# Reading the interface between a minibinder and a Simiduia protein

The starting design was a helical minibinder of 68 residues, set against an Immunity MXAN-0049 protein domain-containing protein from Simiduia. All structures and binding effects described here were predicted by computation, and none was measured.

Target sequence: MAETKKIYSIQANYDGYKSFVLSNDETTLRCKGKPLNWSEPQPIETDEEDVGVPEADISLLNIGSIVINENIKKEYFDVYQDYCEFLPLDNDGKRYFAVNVINVLDCLDMNKSRFNKHGGIIDPVFDLAKIPDNAIFKIKEDNYTNIYCTEAVASKISDARLTGAMIEAFDTNDRPYQNH

Starting binder: MTKEQYEELLRLLKEQGLDPNKALDAFAERMRAQVSPGEARKAIRAARKALMDNYREALKAEDELRDR

Computed backbone of the complex, before any changes:
Amino acid sequence: MAETKKIYSIQANYDGYKSFVLSNDETTLRCKGKPLNWSEPQPIETDEEDVGVPEADISLLNIGSIVINENIKKEYFDVYQDYCEFLPLDNDGKRYFAVNVINVLDCLDMNKSRFNKHGGIIDPVFDLAKIPDNAIFKIKEDNYTNIYCTEAVASKISDARLTGAMIEAFDTNDRPYQNH
Amino acid sequence: MTKEQYEELLRLLKEQGLDPNKALDAFAERMRAQVSPGEARKAIRAARKALMDNYREALKAEDELRDR
């Protein structure tokens, strides 16, 4: 049986929700598919231009990560602890986590994907045979910019109706066979 | 953000090997040197969001800028 299965990205929707910034200008957060030396919680604050907007369940801090609070982590993300580090953050005594995805898969179909003239991915196409079920992952070809996941993961996030979650679908290569 | 600032962001994206985090860091440094702190924060916030939402479209726009 051949079915059109998709891979999904998870992003923070900044429109109408608070964004965070690191309070310490000397601290950087670069989630590039590798574990980080993140031993102490780092302070964050809300962007001052977001006065009067609500906080989301999934928030923006930096490119390549999302921020979640402790309850969201426990309820929806701890099951994926093999794929992610949860980097502690603090805002006024409240604990948050940046989700650093460290599961890097070589799963981009280089022939079917479309690229700009400098090698940036315009339209990714994934090789589903290289992606385990229930996975959260990154690829190197987009500089670890996007958090990707399988349909099972995306459905759990979508069904939870977490505020601030933006989920986009991407094509996979079709297999020549009707069955596995 | 202004059109000029967006074009600067696209140039930085190319210079930084299409790494949006490095492009944003370089953009932030330039904005802090060129405009008031308030304007810089607004421009940096807009650039971060543009790269989050429209990275693929930003790459396409960068190609078109070079051609014209």

The binder lay mostly against target loops, with its third helix supplying most contacts. Early in that helix, Arg41, Arg45 and Arg48 faced the target's acidic stretch from Asp47 to Asp50. Midway, Leu51 and Met52 covered a hydrophobic patch formed by target Leu60 and Ile63, and the far end ran past target Lys117 and His118. The binder's first loop and second helix added salt bridges to target Lys32 and Arg30.

Each trial mutated the template, meaning the best design so far, and was compared with it.

## 1. Positions 19 and 41

Mutating binder aspartate 19 to leucine and arginine 41 to tryptophan was strongly disfavored by the calculation. Asp19 had formed a salt bridge with target Lys32, and Arg41 another with target Glu48. Neither replacement carried a charge to continue those pairings. The variant could not be placed reliably, leaving its contacts unknown.

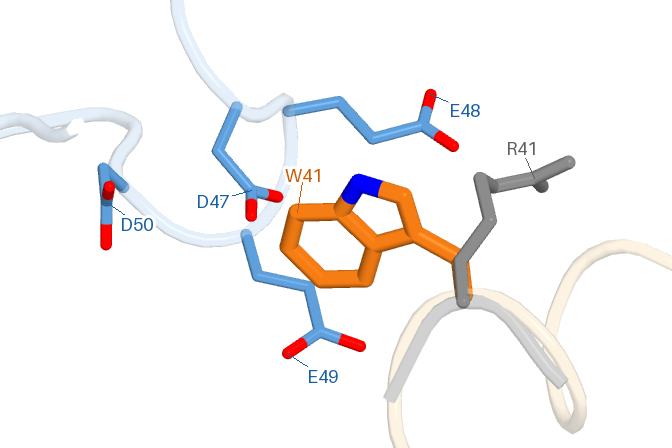
Arginine 41 to tryptophan, overlaid on the template's pose near target Asp47 to Asp50, with the old side chain gray, the new one orange and target residues blue. Throughout, dashed lines are the polar contacts of just the one model drawn; only those that persist from model to model count as bonds in the text.

## 2. Positions 18 and 20

Changing binder leucine 18 to histidine and proline 20 to histidine was disfavored. His18 kept the contacts with target His118 and Asn143 and added Gly120, while His20 still lay against target Ile63 and Thr145. The contacts did not explain the decline, although proline may have helped shape the start of the second helix.

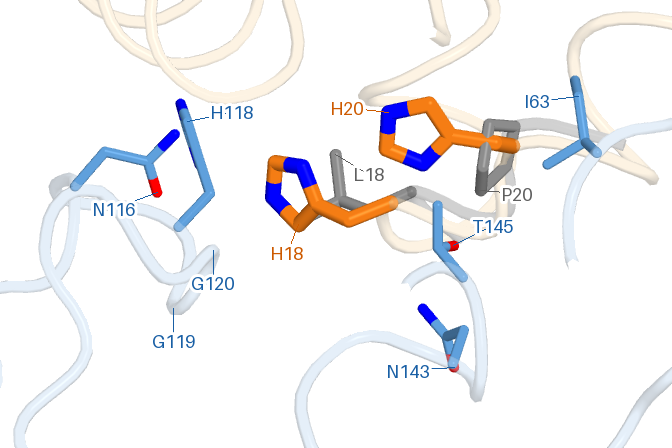
Leucine 18 and proline 20, each to histidine, near target Ile63, His118, Gly120, Asn143 and Thr145.

## 3. Positions 45 and 49

Binder arginine 45 to aspartate, with lysine 49 to tryptophan, was disfavored by the calculation. Arg45 had paired with target Asp47, Glu49 and Asp50, and Lys49 had rested against target Tyr14. No dependable pose emerged. An aspartate facing acidic residues plausibly caused repulsion, but the bulky tryptophan could also have contributed.

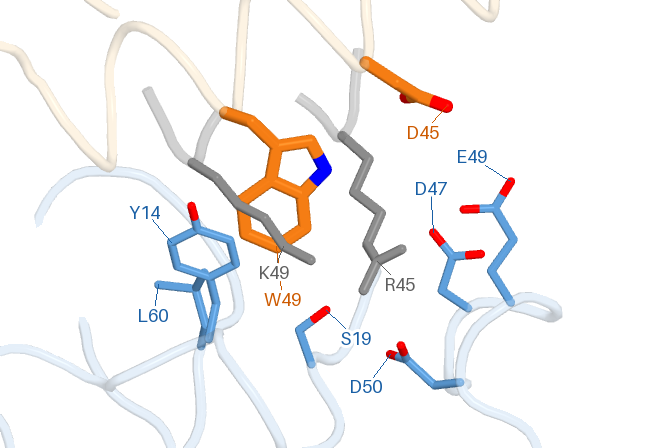
Arginine 45 to aspartate and lysine 49 to tryptophan, with target Tyr14, Asp47, Glu49 and Asp50.

## 4. Position 53

The mutation of binder aspartate 53 to asparagine was neither favored nor disfavored. The neutral amide stayed against target Tyr14 but lost the hydrogen bond to it. Nearby, binder Arg45 gave up its salt bridges to target Glu49 and Asp50, while binder Lys49 gained one to target Asp47, so losses and gains may have balanced.

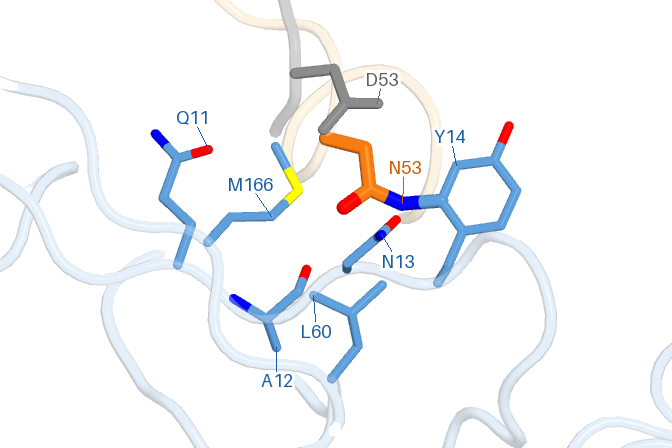
Aspartate 53 to asparagine, beside target Ala12, Asn13 and Tyr14.

## 5. Position 66

Changing binder arginine 66 to aspartate left the prediction about the same. Arg66 had touched target His118 while sitting near the like charge of target Lys117. Aspartate removed that possible repulsion and hydrogen-bonded to His118, yet this sensible chemistry brought no clear advantage. Elsewhere, binder Arg45 lost its bridge to target Glu49.

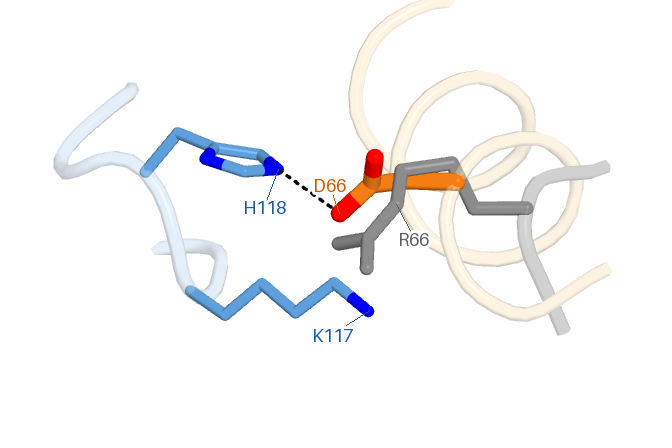
Arginine 66 to aspartate, beside target Lys117 and His118.

## 6. Positions 19 and 55

Together, binder aspartate 19 to valine and tyrosine 55 to phenylalanine were heavily disfavored. Valine could not replace the salt bridge to target Lys32. Tyr55 had only grazed target Asp142, Asn143 and Thr145, making the lost charge the likelier cause, though the mutations were not separated and the variant's placement was uncertain.

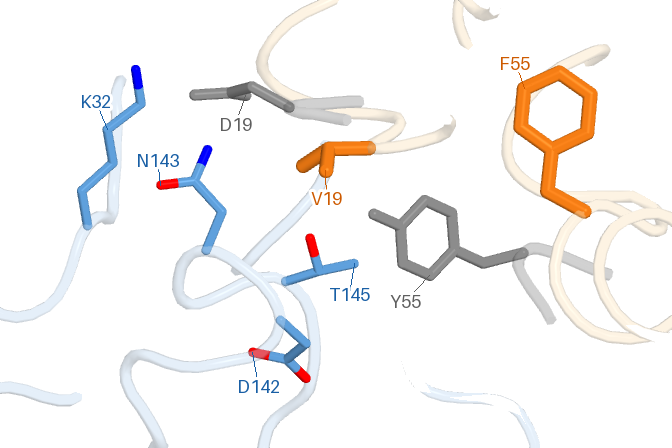
Aspartate 19 to valine and tyrosine 55 to phenylalanine, with target Lys32, Asp142, Asn143 and Thr145.

## 7. Position 66

Binder arginine 66 to valine made no appreciable difference to the calculation. The short hydrophobic side chain gave up the contact with target His118 and found no lasting partner, suggesting that the arginine had contributed little overall.

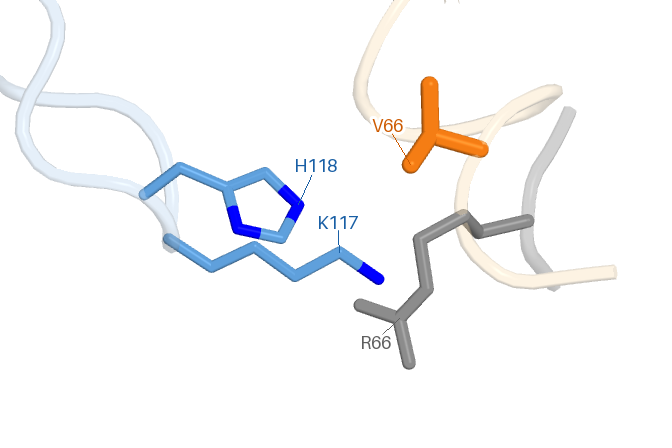
Arginine 66 to valine, near target Lys117 and His118.

## 8. Position 19

On its own, binder aspartate 19 to glycine was strongly disfavored. The side chain that had paired with target Lys32 and leaned against target Asn143 was gone, and no trustworthy pose remained. This isolated position 19 as sensitive. The missing carboxylate probably mattered, and glycine may also have loosened the binder's loop.

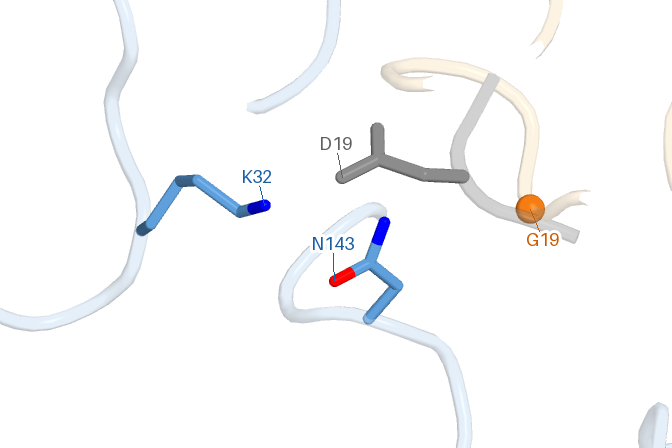
Aspartate 19 to glycine, with target Lys32 and Asn143.

## 9. Position 52

With binder methionine 52 mutated to valine, the calculation showed no preference. Both residues nestled against target Leu60 and Ile63, so this patch apparently accepted a shorter, branched hydrophobic side chain.

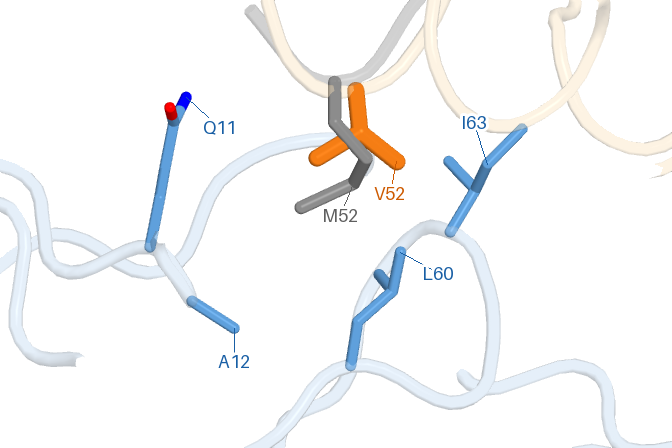
Methionine 52 to valine, near target Leu60 and Ile63.

## 10. Position 62

Binder glutamate 62 to isoleucine was favored by the calculation. A hydrogen bond to target His118 gave way to nonpolar packing against the same residue. A histidine ring offers a flat surface as well as polar atoms, and covering it may have suited this site better. Binder Arg66 lost contact with that histidine, and binder Arg45 its bridge to target Glu49. Ile62 entered the template.

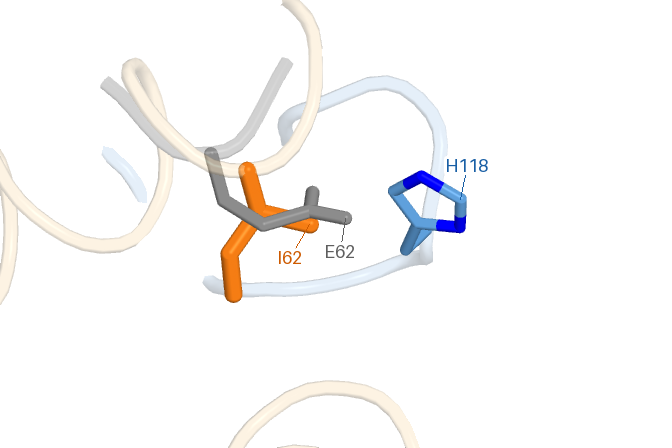
Glutamate 62 to isoleucine, beside target His118.

## 11. Positions 14 and 19

Pairing binder lysine 14 to phenylalanine with aspartate 19 to leucine was sharply disfavored. Lys14 had rested on target His118 and Asp19 had bridged to target Lys32, but the variant had no reliable placement. The result matched every earlier removal of Asp19, leaving the phenylalanine's own effect unknown.

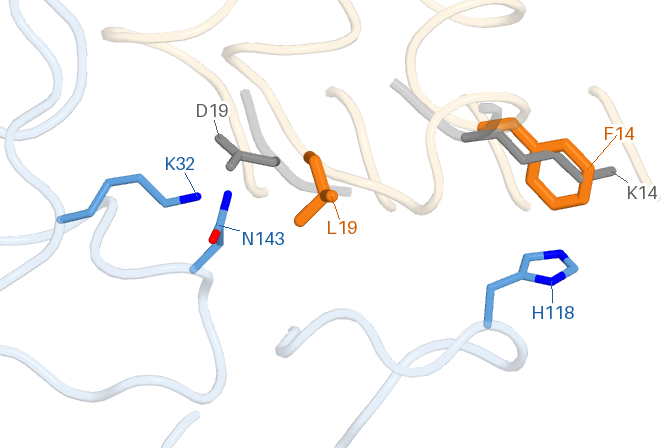
Lysine 14 to phenylalanine and aspartate 19 to leucine, with target Lys32, His118 and Asn143.

## 12. Position 52

Mutating binder methionine 52 to leucine came out level with the template. Leucine preserved the packing against target Leu60 and Ile63. As with valine, hydrophobic contact seemed to count for more than exact shape.

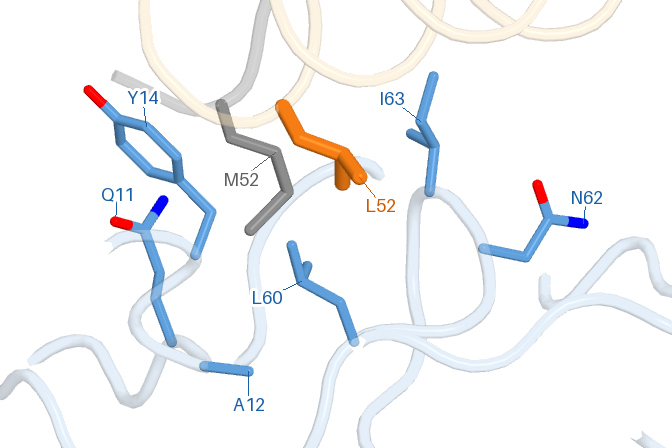
Methionine 52 to leucine, near target Leu60, Asn62 and Ile63.

## 13. Position 53

Binder aspartate 53 to asparagine, made in the Ile62 template, was strongly favored by the calculation. Here Asp53 had merely rested against target Tyr14, whereas Asn53 hydrogen-bonded to the backbone of target Ala12 and Tyr14. Unlike a carboxylate, an amide can both donate and accept hydrogen bonds, which probably suited that backbone.

Asn53 was carried forward. The same mutation had been neutral in trial 4, and the contacts did not reveal why a change at position 62 altered its effect.

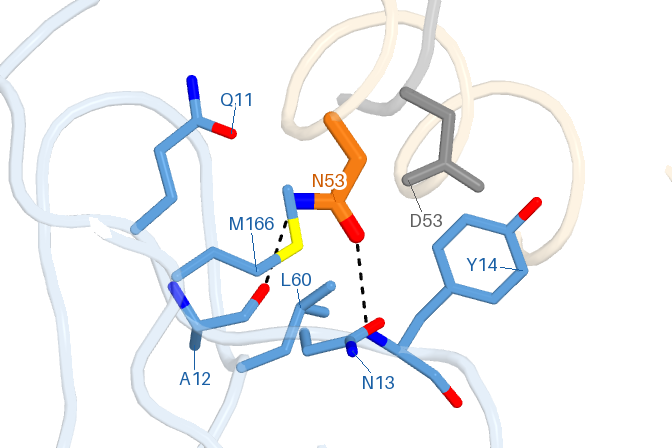
Aspartate 53 to asparagine, alongside target Gln11 through Tyr14.

## 14. Positions 45 and 51

The combination of binder arginine 45 to lysine and leucine 51 to tyrosine was disfavored. Lys45 kept the salt bridge to target Asp47 and added one to Asp50, and Tyr51 still met target Ile63. However, binder Asn53 lost its hydrogen bonds to the target backbone, and binder Tyr55 left target Thr145. The larger ring may have shifted the helix, though neither mutation was tested alone.

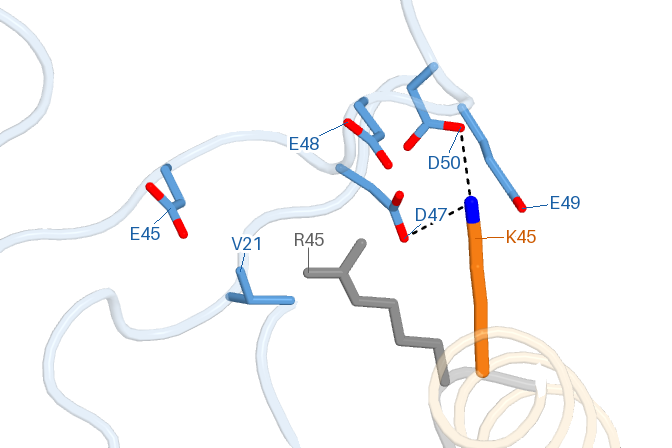
Arginine 45 to lysine, near target Val21 and Asp47 through Asp50.

## 15. Positions 25 and 59

Binder aspartate 25 to glutamate and leucine 59 to isoleucine were jointly neutral in the calculation. Glu25 maintained the salt bridge to target Arg30. Ile59 kept both the packing against target Gly120 and the hydrogen bond from its own backbone to target Asn116. These conservative swaps preserved the local chemistry, although some surrounding contacts rearranged.

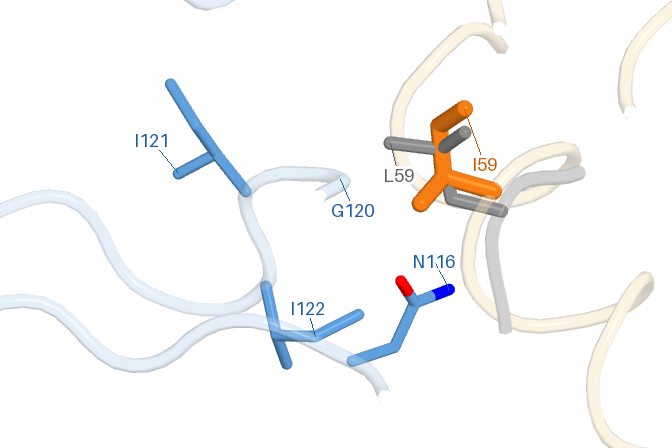
Leucine 59 to isoleucine, with target Asn116, Gly120, Ile121 and Ile122.

## 16. Positions 45 and 66

Changing binder arginine 45 to asparagine and arginine 66 to aspartate was favored. Asn45 gave up the bridge to target Asp47 and only brushed the surface, while Asp66 hydrogen-bonded to target His118, where the arginine had lacked a stable partner. Binder Lys49 and Asp67 gained salt bridges to target Asp50 and Lys117, respectively, and binder Ile62 lost its packing on His118.

Removing a positive charge near Lys117 may have helped, but Asp66 alone had been neutral in an earlier template, so neither mutation could take sole credit. Both joined the template.

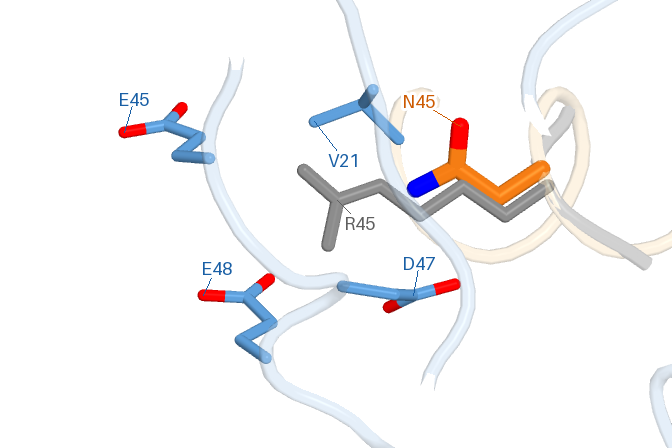
Arginine 45 to asparagine, near target Val21, Glu45, Asp47 and Glu48.

## 17. Positions 14 and 63

Binder lysine 14 to leucine, with aspartate 63 to glutamine, was disfavored by the calculation. Leu14 still touched target His118. Gln63 stayed against target Asn116 but lost the packing on target Lys117 and the hydrogen bond to its backbone. Binder Asp67 also lost its bridge to Lys117, and binder Asn53 its hydrogen bond to target Tyr14. These losses pointed toward position 63 without isolating it.

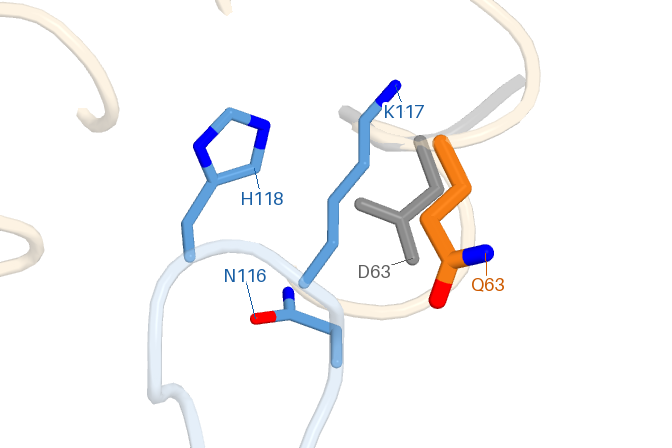
Aspartate 63 to glutamine, beside target Asn116, Lys117 and His118.

## The final design and what the target wants

The best design came from trial 16 and was strongly favored over the start, with a confidently predicted interface. It carried arginine 45 to asparagine, aspartate 53 to asparagine, glutamate 62 to isoleucine and arginine 66 to aspartate.

Final binder: MTKEQYEELLRLLKEQGLDPNKALDAFAERMRAQVSPGEARKAINAARKALMNNYREALKAIDELDDR

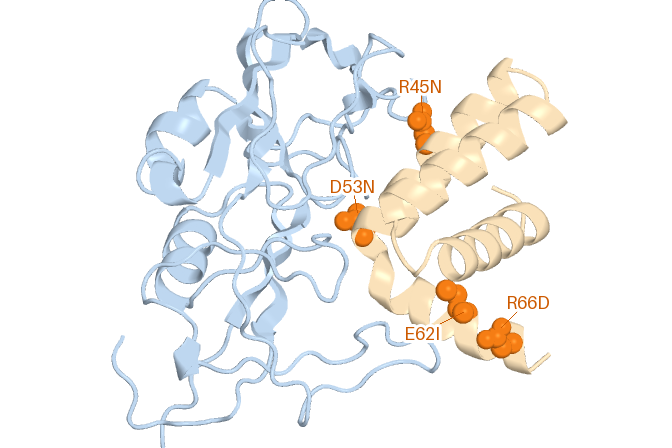
The final complex, with the target pale blue, the binder pale orange and side chains differing from the start as orange spheres.

The predictions most clearly favored a binder with aspartate at 19, facing target Lys32, and, once Ile62 was present, asparagine at 53 against the backbone of target Ala12 and Tyr14. Binder Pro20, Leu51 and Met52 covered target Ile63, with valine or leucine also accepted at 52. An acid at 25 paired with target Arg30, and binder Arg56, never varied, paired with target Glu168.

Near target Lys117 and His118, the favored design placed aspartates at 63, 66 and 67. Isoleucine was preferred to glutamate at 62, although its direct contact did not persist. Position 45 needed no positive charge when Asp66 accompanied it.

Above all, the predictions argued against replacing binder Asp19 with glycine or a hydrophobic residue. They also disfavored His18 with His20, Asp45 with Trp49, Lys45 with Tyr51, and Leu14 with Gln63, each tested only as a pair.